The target is a fimbrial protein domain-containing protein from Enterobacterales.

Target sequence: MKPKQILLLSAAFIMTCSAHAVELTPTENLTATFTSTIEAGTCAAQIQNASGTPTSAINFNDVYKSELKQKSKIQPFKLVFSDCSGVKSAEITANPTAGACSGTGASGDSFANNGGTAAATAVELWRNAPDSGTQFSCVDRATPQTVTLTTVGTTLNMNARMVIAAGSTLSNVTSGNFIAPITFVIIYQ

Starting minibinder: NIIHKRKKFPVTRTFTINLDPNESEEERERRVKRIIERRRREFEEELKELEKGFGEYSPIPLTIEKN

Every structure and binding effect here is a computer prediction, not a measurement.

Swap the binder's isoleucine 3 to serine: is the predicted binder better, worse or equivalent?

Result: Equivalent, so the starting design remains the reference, the best design so far. This first-strand residue trades side-chain contact with target Thr183 for Val185. Its backbone hydrogen bonds to target Phe184 and Ile186 survive, and probably matter more.

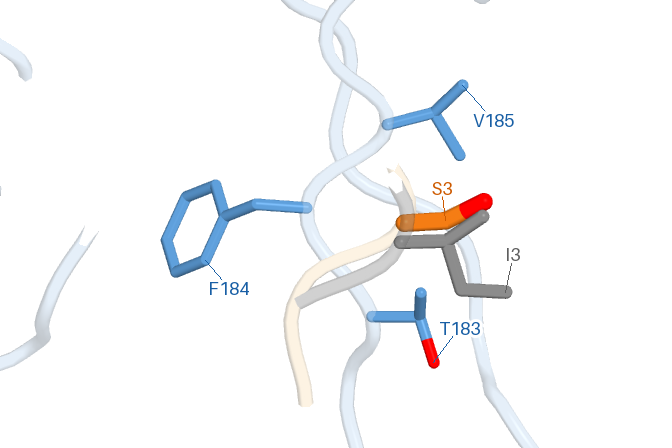
Isoleucine 3 (gray) to serine (orange), with target Thr183, Phe184 and Val185 in blue. Here and below, any dashes link polar atoms that lie close in one sampled model; the description keeps to bonds found in a majority of the models.

Would swapping asparagine 67 to phenylalanine make the modelled binder hold on more firmly?

Result: No, about as firmly as before. At the end of the third strand, side-chain hydrogen bonds to target Asn29 and Thr31 give way to packing against the same residues, apparently an even trade. The backbone stays paired with Asn29.

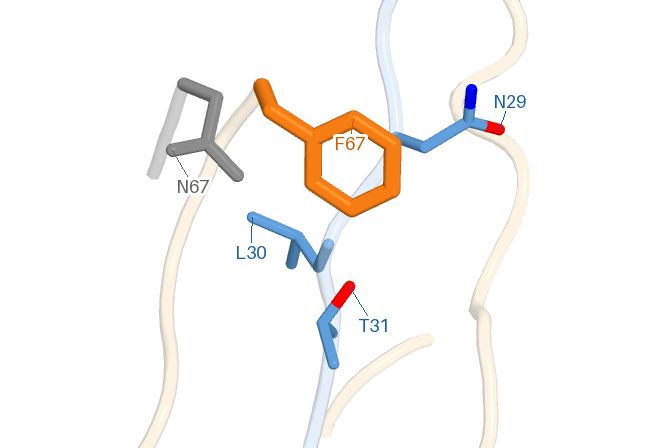
Asparagine 67 to phenylalanine, with target Asn29, Leu30 and Thr31.

Should I prioritize arginine 40 to leucine when choosing binders to make?

Result: No particular reason; predicted binding is about the same. Either side chain reaches from the binder's helix to target Phe34, suggesting that this contact needs nonpolar surface rather than charge.

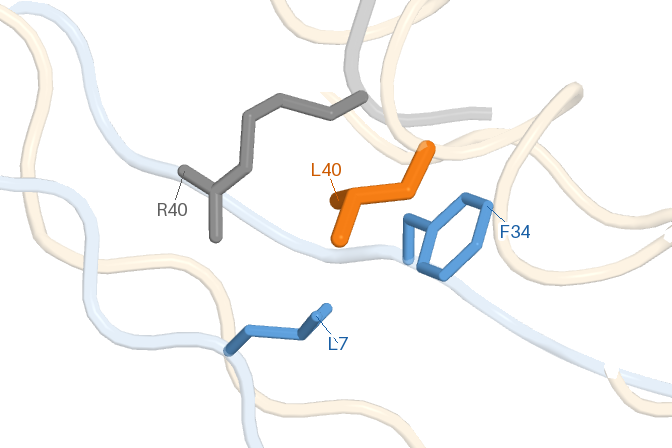
Arginine 40 to leucine, with target Leu7 and Phe34.

Good or bad for predicted binding: glutamate 65 to glutamine?

Result: Neither. This third-strand residue pairs with target Thr31 through its backbone, and removing the negative charge leaves that intact.

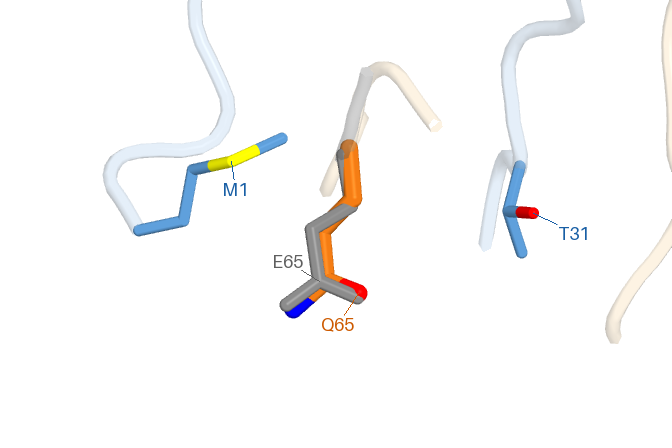
Glutamate 65 to glutamine, with target Met1 and Thr31 and the old binder overlaid on the new pose.

Is glutamate 65 to lysine a gain-of-affinity swap?

Result: No, computed affinity is essentially unchanged. Even with the charge reversed, the only contact is backbone pairing with target Thr31.

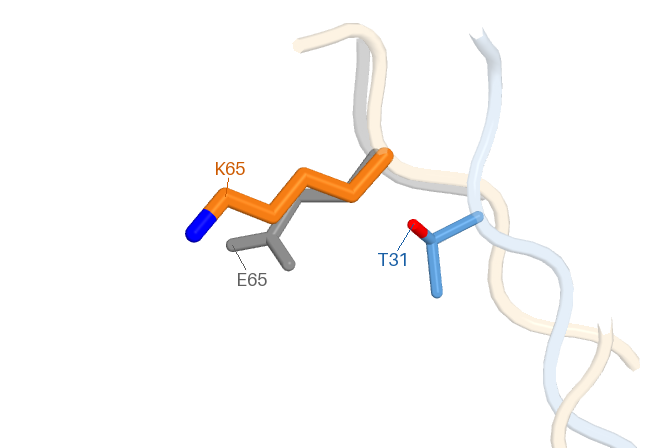
Glutamate 65 to lysine beside target Thr31, with the old binder overlaid on the new pose.

Evaluate glutamate 65 to serine: better, worse or equivalent?

Result: Equivalent in the prediction. Little serine keeps the same pairing with target Thr31, so neither length nor charge seems important among these polar side chains.

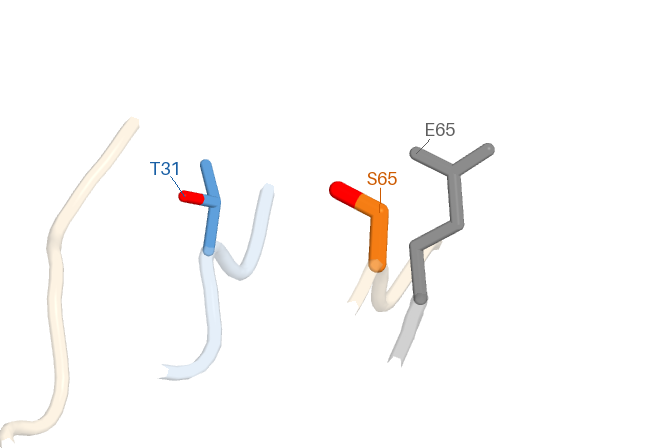
Glutamate 65 to serine, with target Thr31.

With phenylalanine 43 changed to serine, would the binder grip more firmly?

Result: No, it is predicted to grip far less firmly. In the reference, this helix residue rests against target Phe34, Thr35 and Ser36. The variant cannot be placed reliably on the target, so its contacts are unknown, but losing the large ring plausibly removes a hydrophobic support.

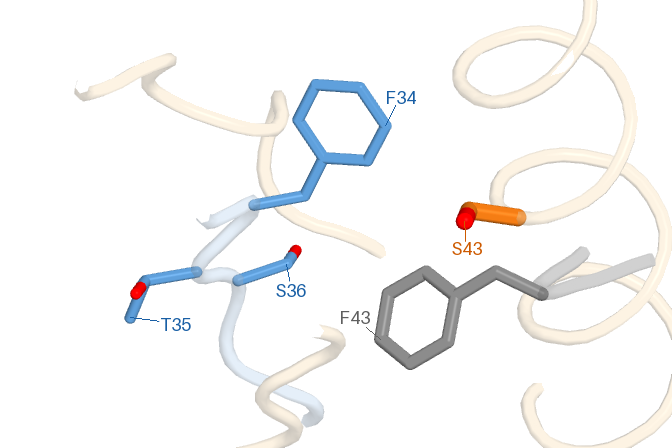
Phenylalanine 43 to serine, with target Phe34, Thr35 and Ser36.

Should I prioritize phenylalanine 15 to tryptophan together with isoleucine 60 to asparagine?

Result: No, deprioritize it; predicted binding falls. On the second strand, Trp15 keeps the contacts with target Ala32 and Phe34. Loop residue 60 leaves Phe34 for target Thr35 and Ser36, hydrogen bonding to the Thr35 backbone, while binder Ser58 loses hydrogen bonds to target Ser36 and Thr37. The disturbed loop may be responsible, but neither swap is tested alone.

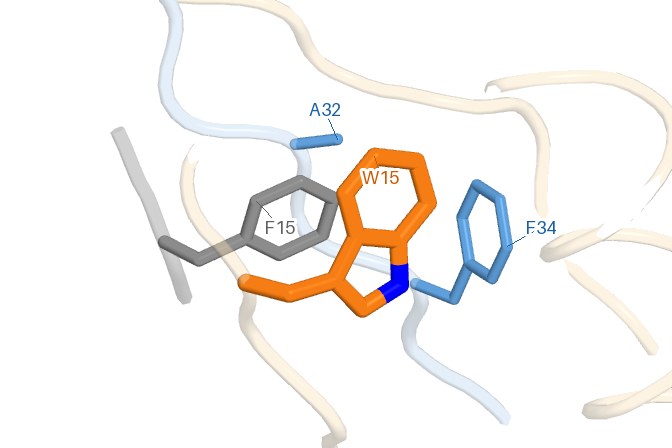
Phenylalanine 15 to tryptophan, with target Ala32 and Phe34.

Good or bad for modelled binding: lysine 7 to phenylalanine plus isoleucine 64 to leucine?

Result: Bad. Loop residue 7 keeps its backbone pairing with target Ala40 but loses its hydrogen bonds to Tyr188 and Gln189. The pose shifts: third-strand residue 64 leaves target Leu30 for a patch including Ile58, Val123 and Leu125, and binder Asn1 unpairs from target Ile182 and Phe184. The rearrangement cannot be pinned on either swap.

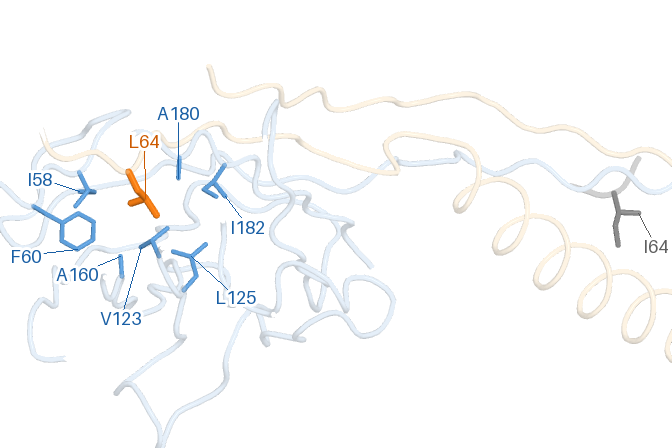
Isoleucine 64 to leucine, with target Ile58, Val123, Leu125 and neighbors, and the old binder overlaid on the new pose.

Does phenylalanine 54 to glutamine bring a gain in affinity?

Result: No, predicted affinity holds about level. Phe54, at the end of the binder's helix, leans on target Lys88, whereas glutamine only grazes that area. The contact appears dispensable.

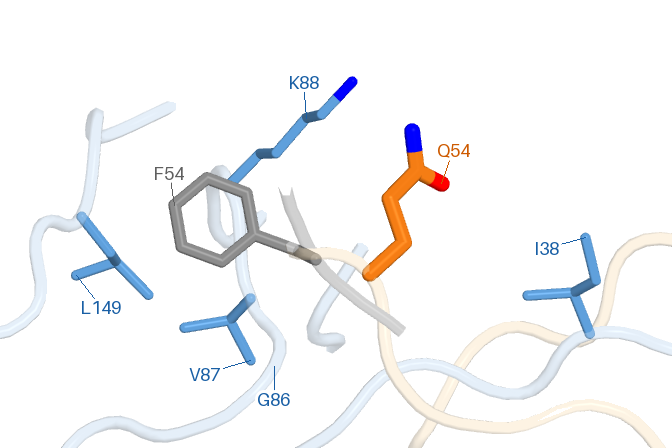
Phenylalanine 54 to glutamine, with target Ile38, Gly86, Lys88 and neighbors.

Evaluate phenylalanine 9 to arginine with phenylalanine 15 to tyrosine: better, worse or equivalent?

Result: A better predicted binder, and the new reference. These second-strand residues keep their backbone pairing, Arg9 with target Ile38 and Tyr15 with target Ala32. Tyr15 still lies against target Phe34 but no longer packs against Ala32. The contacts do not explain the gain, and neither swap can claim it alone.

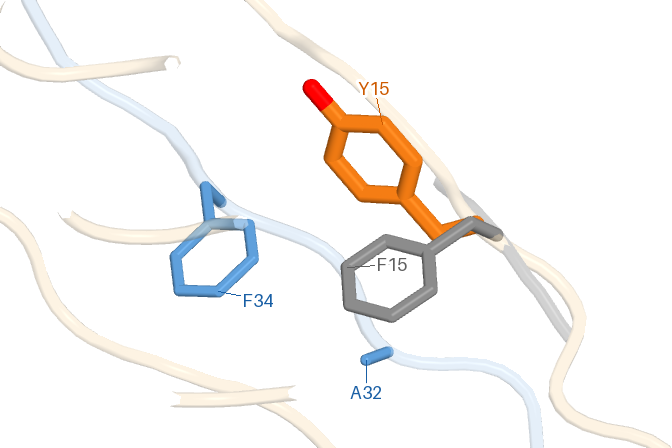
Phenylalanine 15 to tyrosine, with target Ala32 and Phe34.

Would swapping glycine 53 to phenylalanine give a firmer hold?

Result: Yes, the computed hold is firmer, and the swap joins the reference. Gly53 only brushes target Gly86 and Lys88, and phenylalanine finds no lasting contact. Elsewhere, binder Arg9 gains a hydrogen bond to the backbone of target Gln189 as binder Lys7 loses its bond to that residue. Position 53 lies in the helix, so replacing flexible glycine may steady the binder itself.

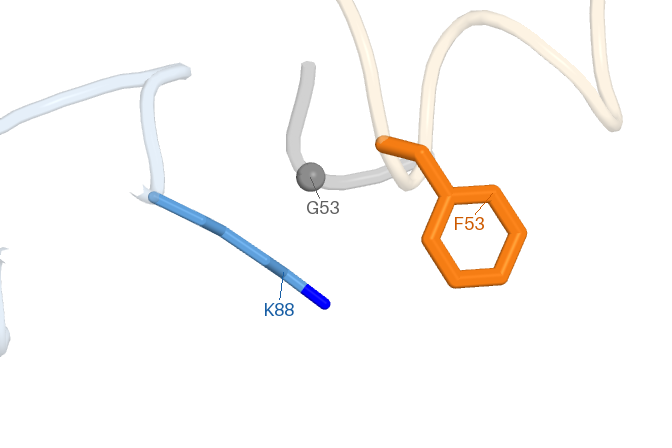
Glycine 53 to phenylalanine, with target Lys88.

Should I prioritize lysine 7 to serine combined with tyrosine 15 to tryptophan?

Result: No, deprioritize it; predicted binding falls sharply. Ser7 replaces packing against target Gln189 with hydrogen bonds to it and the Tyr188 backbone, while Trp15 keeps tyrosine's contacts. Other contacts form too, but binder Arg9 loses its bond to Gln189, and binder Ile2 leaves target Ile47. Nothing clearly explains so large a drop. Both variants containing Trp15 fare worse, though each carries another swap.

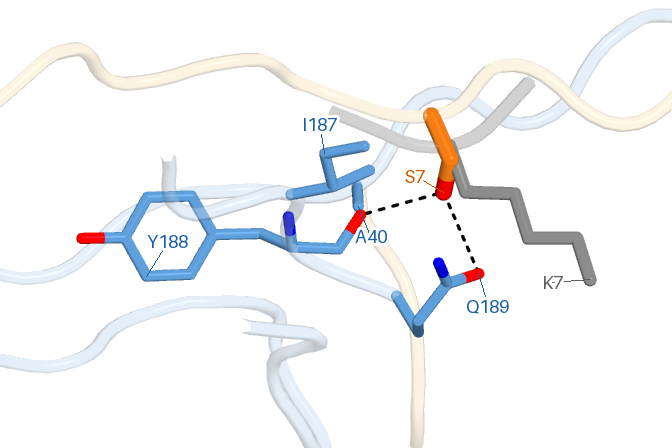
Lysine 7 to serine, with target Ala40, Ile187, Tyr188 and Gln189.

Good or bad for predicted binding: arginine 6 to glutamate plus phenylalanine 54 to tryptophan?

Result: Very bad. First-strand Arg6 lies against target Glu39 and Thr42 and hydrogen bonds to the Ala40 backbone. Glutamate touches Ala40 and Thr42 but loses that bond and the Glu39 contact, while Trp54 gains packing against target Ile38, Ala40 and Gln189. Repulsion from Glu39 is a plausible cause, though tryptophan's bulk could contribute.

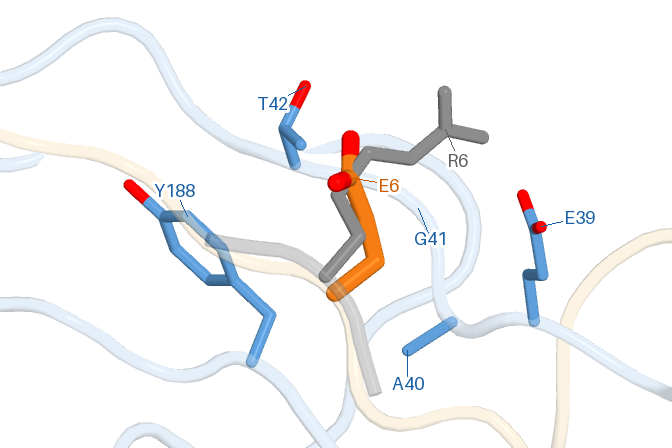
Arginine 6 to glutamate, with target Glu39, Ala40, Thr42 and neighbors.

Is proline 61 to glutamate a gain-of-affinity swap?

Result: Yes, predicted affinity improves, and this variant becomes the reference. Proline hardly meets the target, whereas Glu61 pairs its backbone with target Thr35, which binder Thr12 now also touches. Proline lacks a backbone amide hydrogen, so the gain likely reflects better pairing of the third strand rather than glutamate's charge.

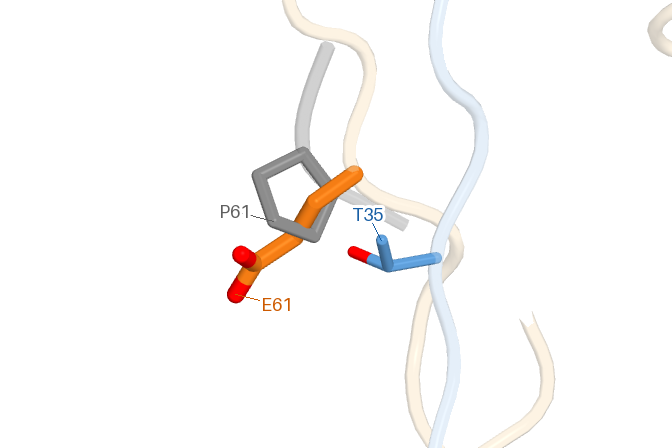
Proline 61 to glutamate, with target Thr35.

Evaluate isoleucine 3 to phenylalanine with leucine 19 to histidine: better, worse or equivalent?

Result: A worse predicted binder. Phe3 keeps its backbone pairing and moves from target Thr183 to Val185. Loop residue 19 gives up pairing with target Glu28 and packing along Glu28 to Leu30, instead touching Pro26 and Thr27 and hydrogen bonding to Asn29. Binder Asn67 also loses a bond to Asn29. Since serine at position 3 makes a similar move harmlessly, His19 is the likelier cause, though unproven.

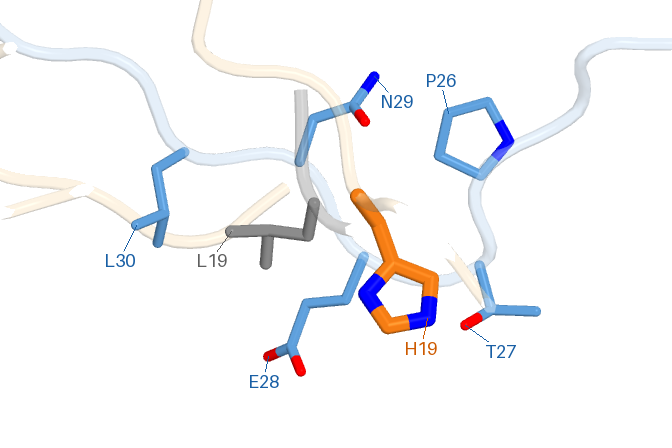
Leucine 19 to histidine, with target Pro26 through Leu30.

Would the binder hold on more firmly with histidine 4 swapped to leucine?

Result: No, less firmly in the model. First-strand His4 sits against target Ala45 and Tyr188 and hydrogen bonds to the tyrosine. Leucine packs against target Ile186 and Tyr188 but has no polar group for that bond, which probably explains the loss.

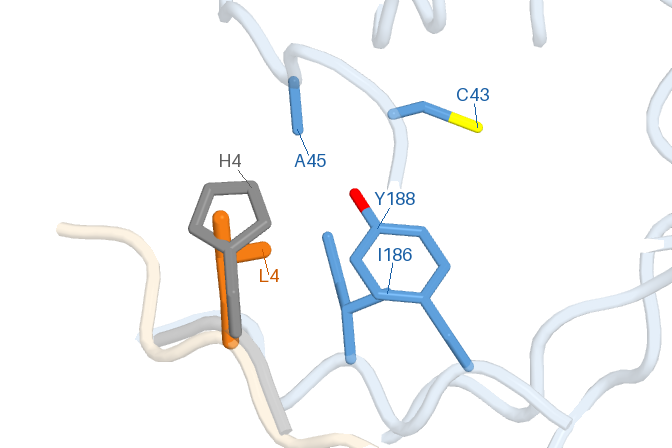
Histidine 4 to leucine, with target Cys43, Ala45, Ile186 and Tyr188.

The best design overall carries phenylalanine 9 to arginine, phenylalanine 15 to tyrosine, glycine 53 to phenylalanine and proline 61 to glutamate. It is predicted to bind far better than the start, with a confidently modelled interface.

Final sequence: NIIHKRKKRPVTRTYTINLDPNESEEERERRVKRIIERRRREFEEELKELEKFFGEYSPIELTIEKN

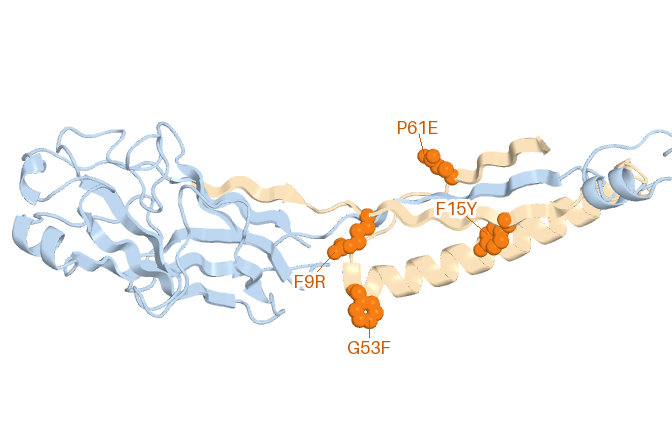
The final complex, with the target pale blue, the binder pale orange and the changed side chains as orange spheres.

So what does this target want? The predictions favor extensive backbone pairing: the binder's first strand runs along target Ile182 to Tyr188, while its other strands and adjoining loops follow target Glu28 to Ala40. They favor a residue that can join this pairing at binder position 61, and phenylalanine over glycine at helix position 53.

Among binder side chains, the predictions favor a large hydrophobic residue at 43 against target Phe34, a hydrogen-bonding one at 4 beside target Tyr188, and Arg9 and Tyr15 as a pair. With less certainty, since these positions change only in double swaps, they favor keeping positive Arg6 near target Glu39, Lys7 by target Gln189, and hydrophobic Leu19, Ile60 and Ile64 around target Leu30 and Phe34. Binder positions 40, 54, 65 and 67 tolerate the single swaps tried, and position 3 accepts serine.

The predictions argue against shrinking Phe43 to serine, making His4 nonpolar or leaving proline in the third strand, and more tentatively against a negative charge at 6 or tryptophan at 15.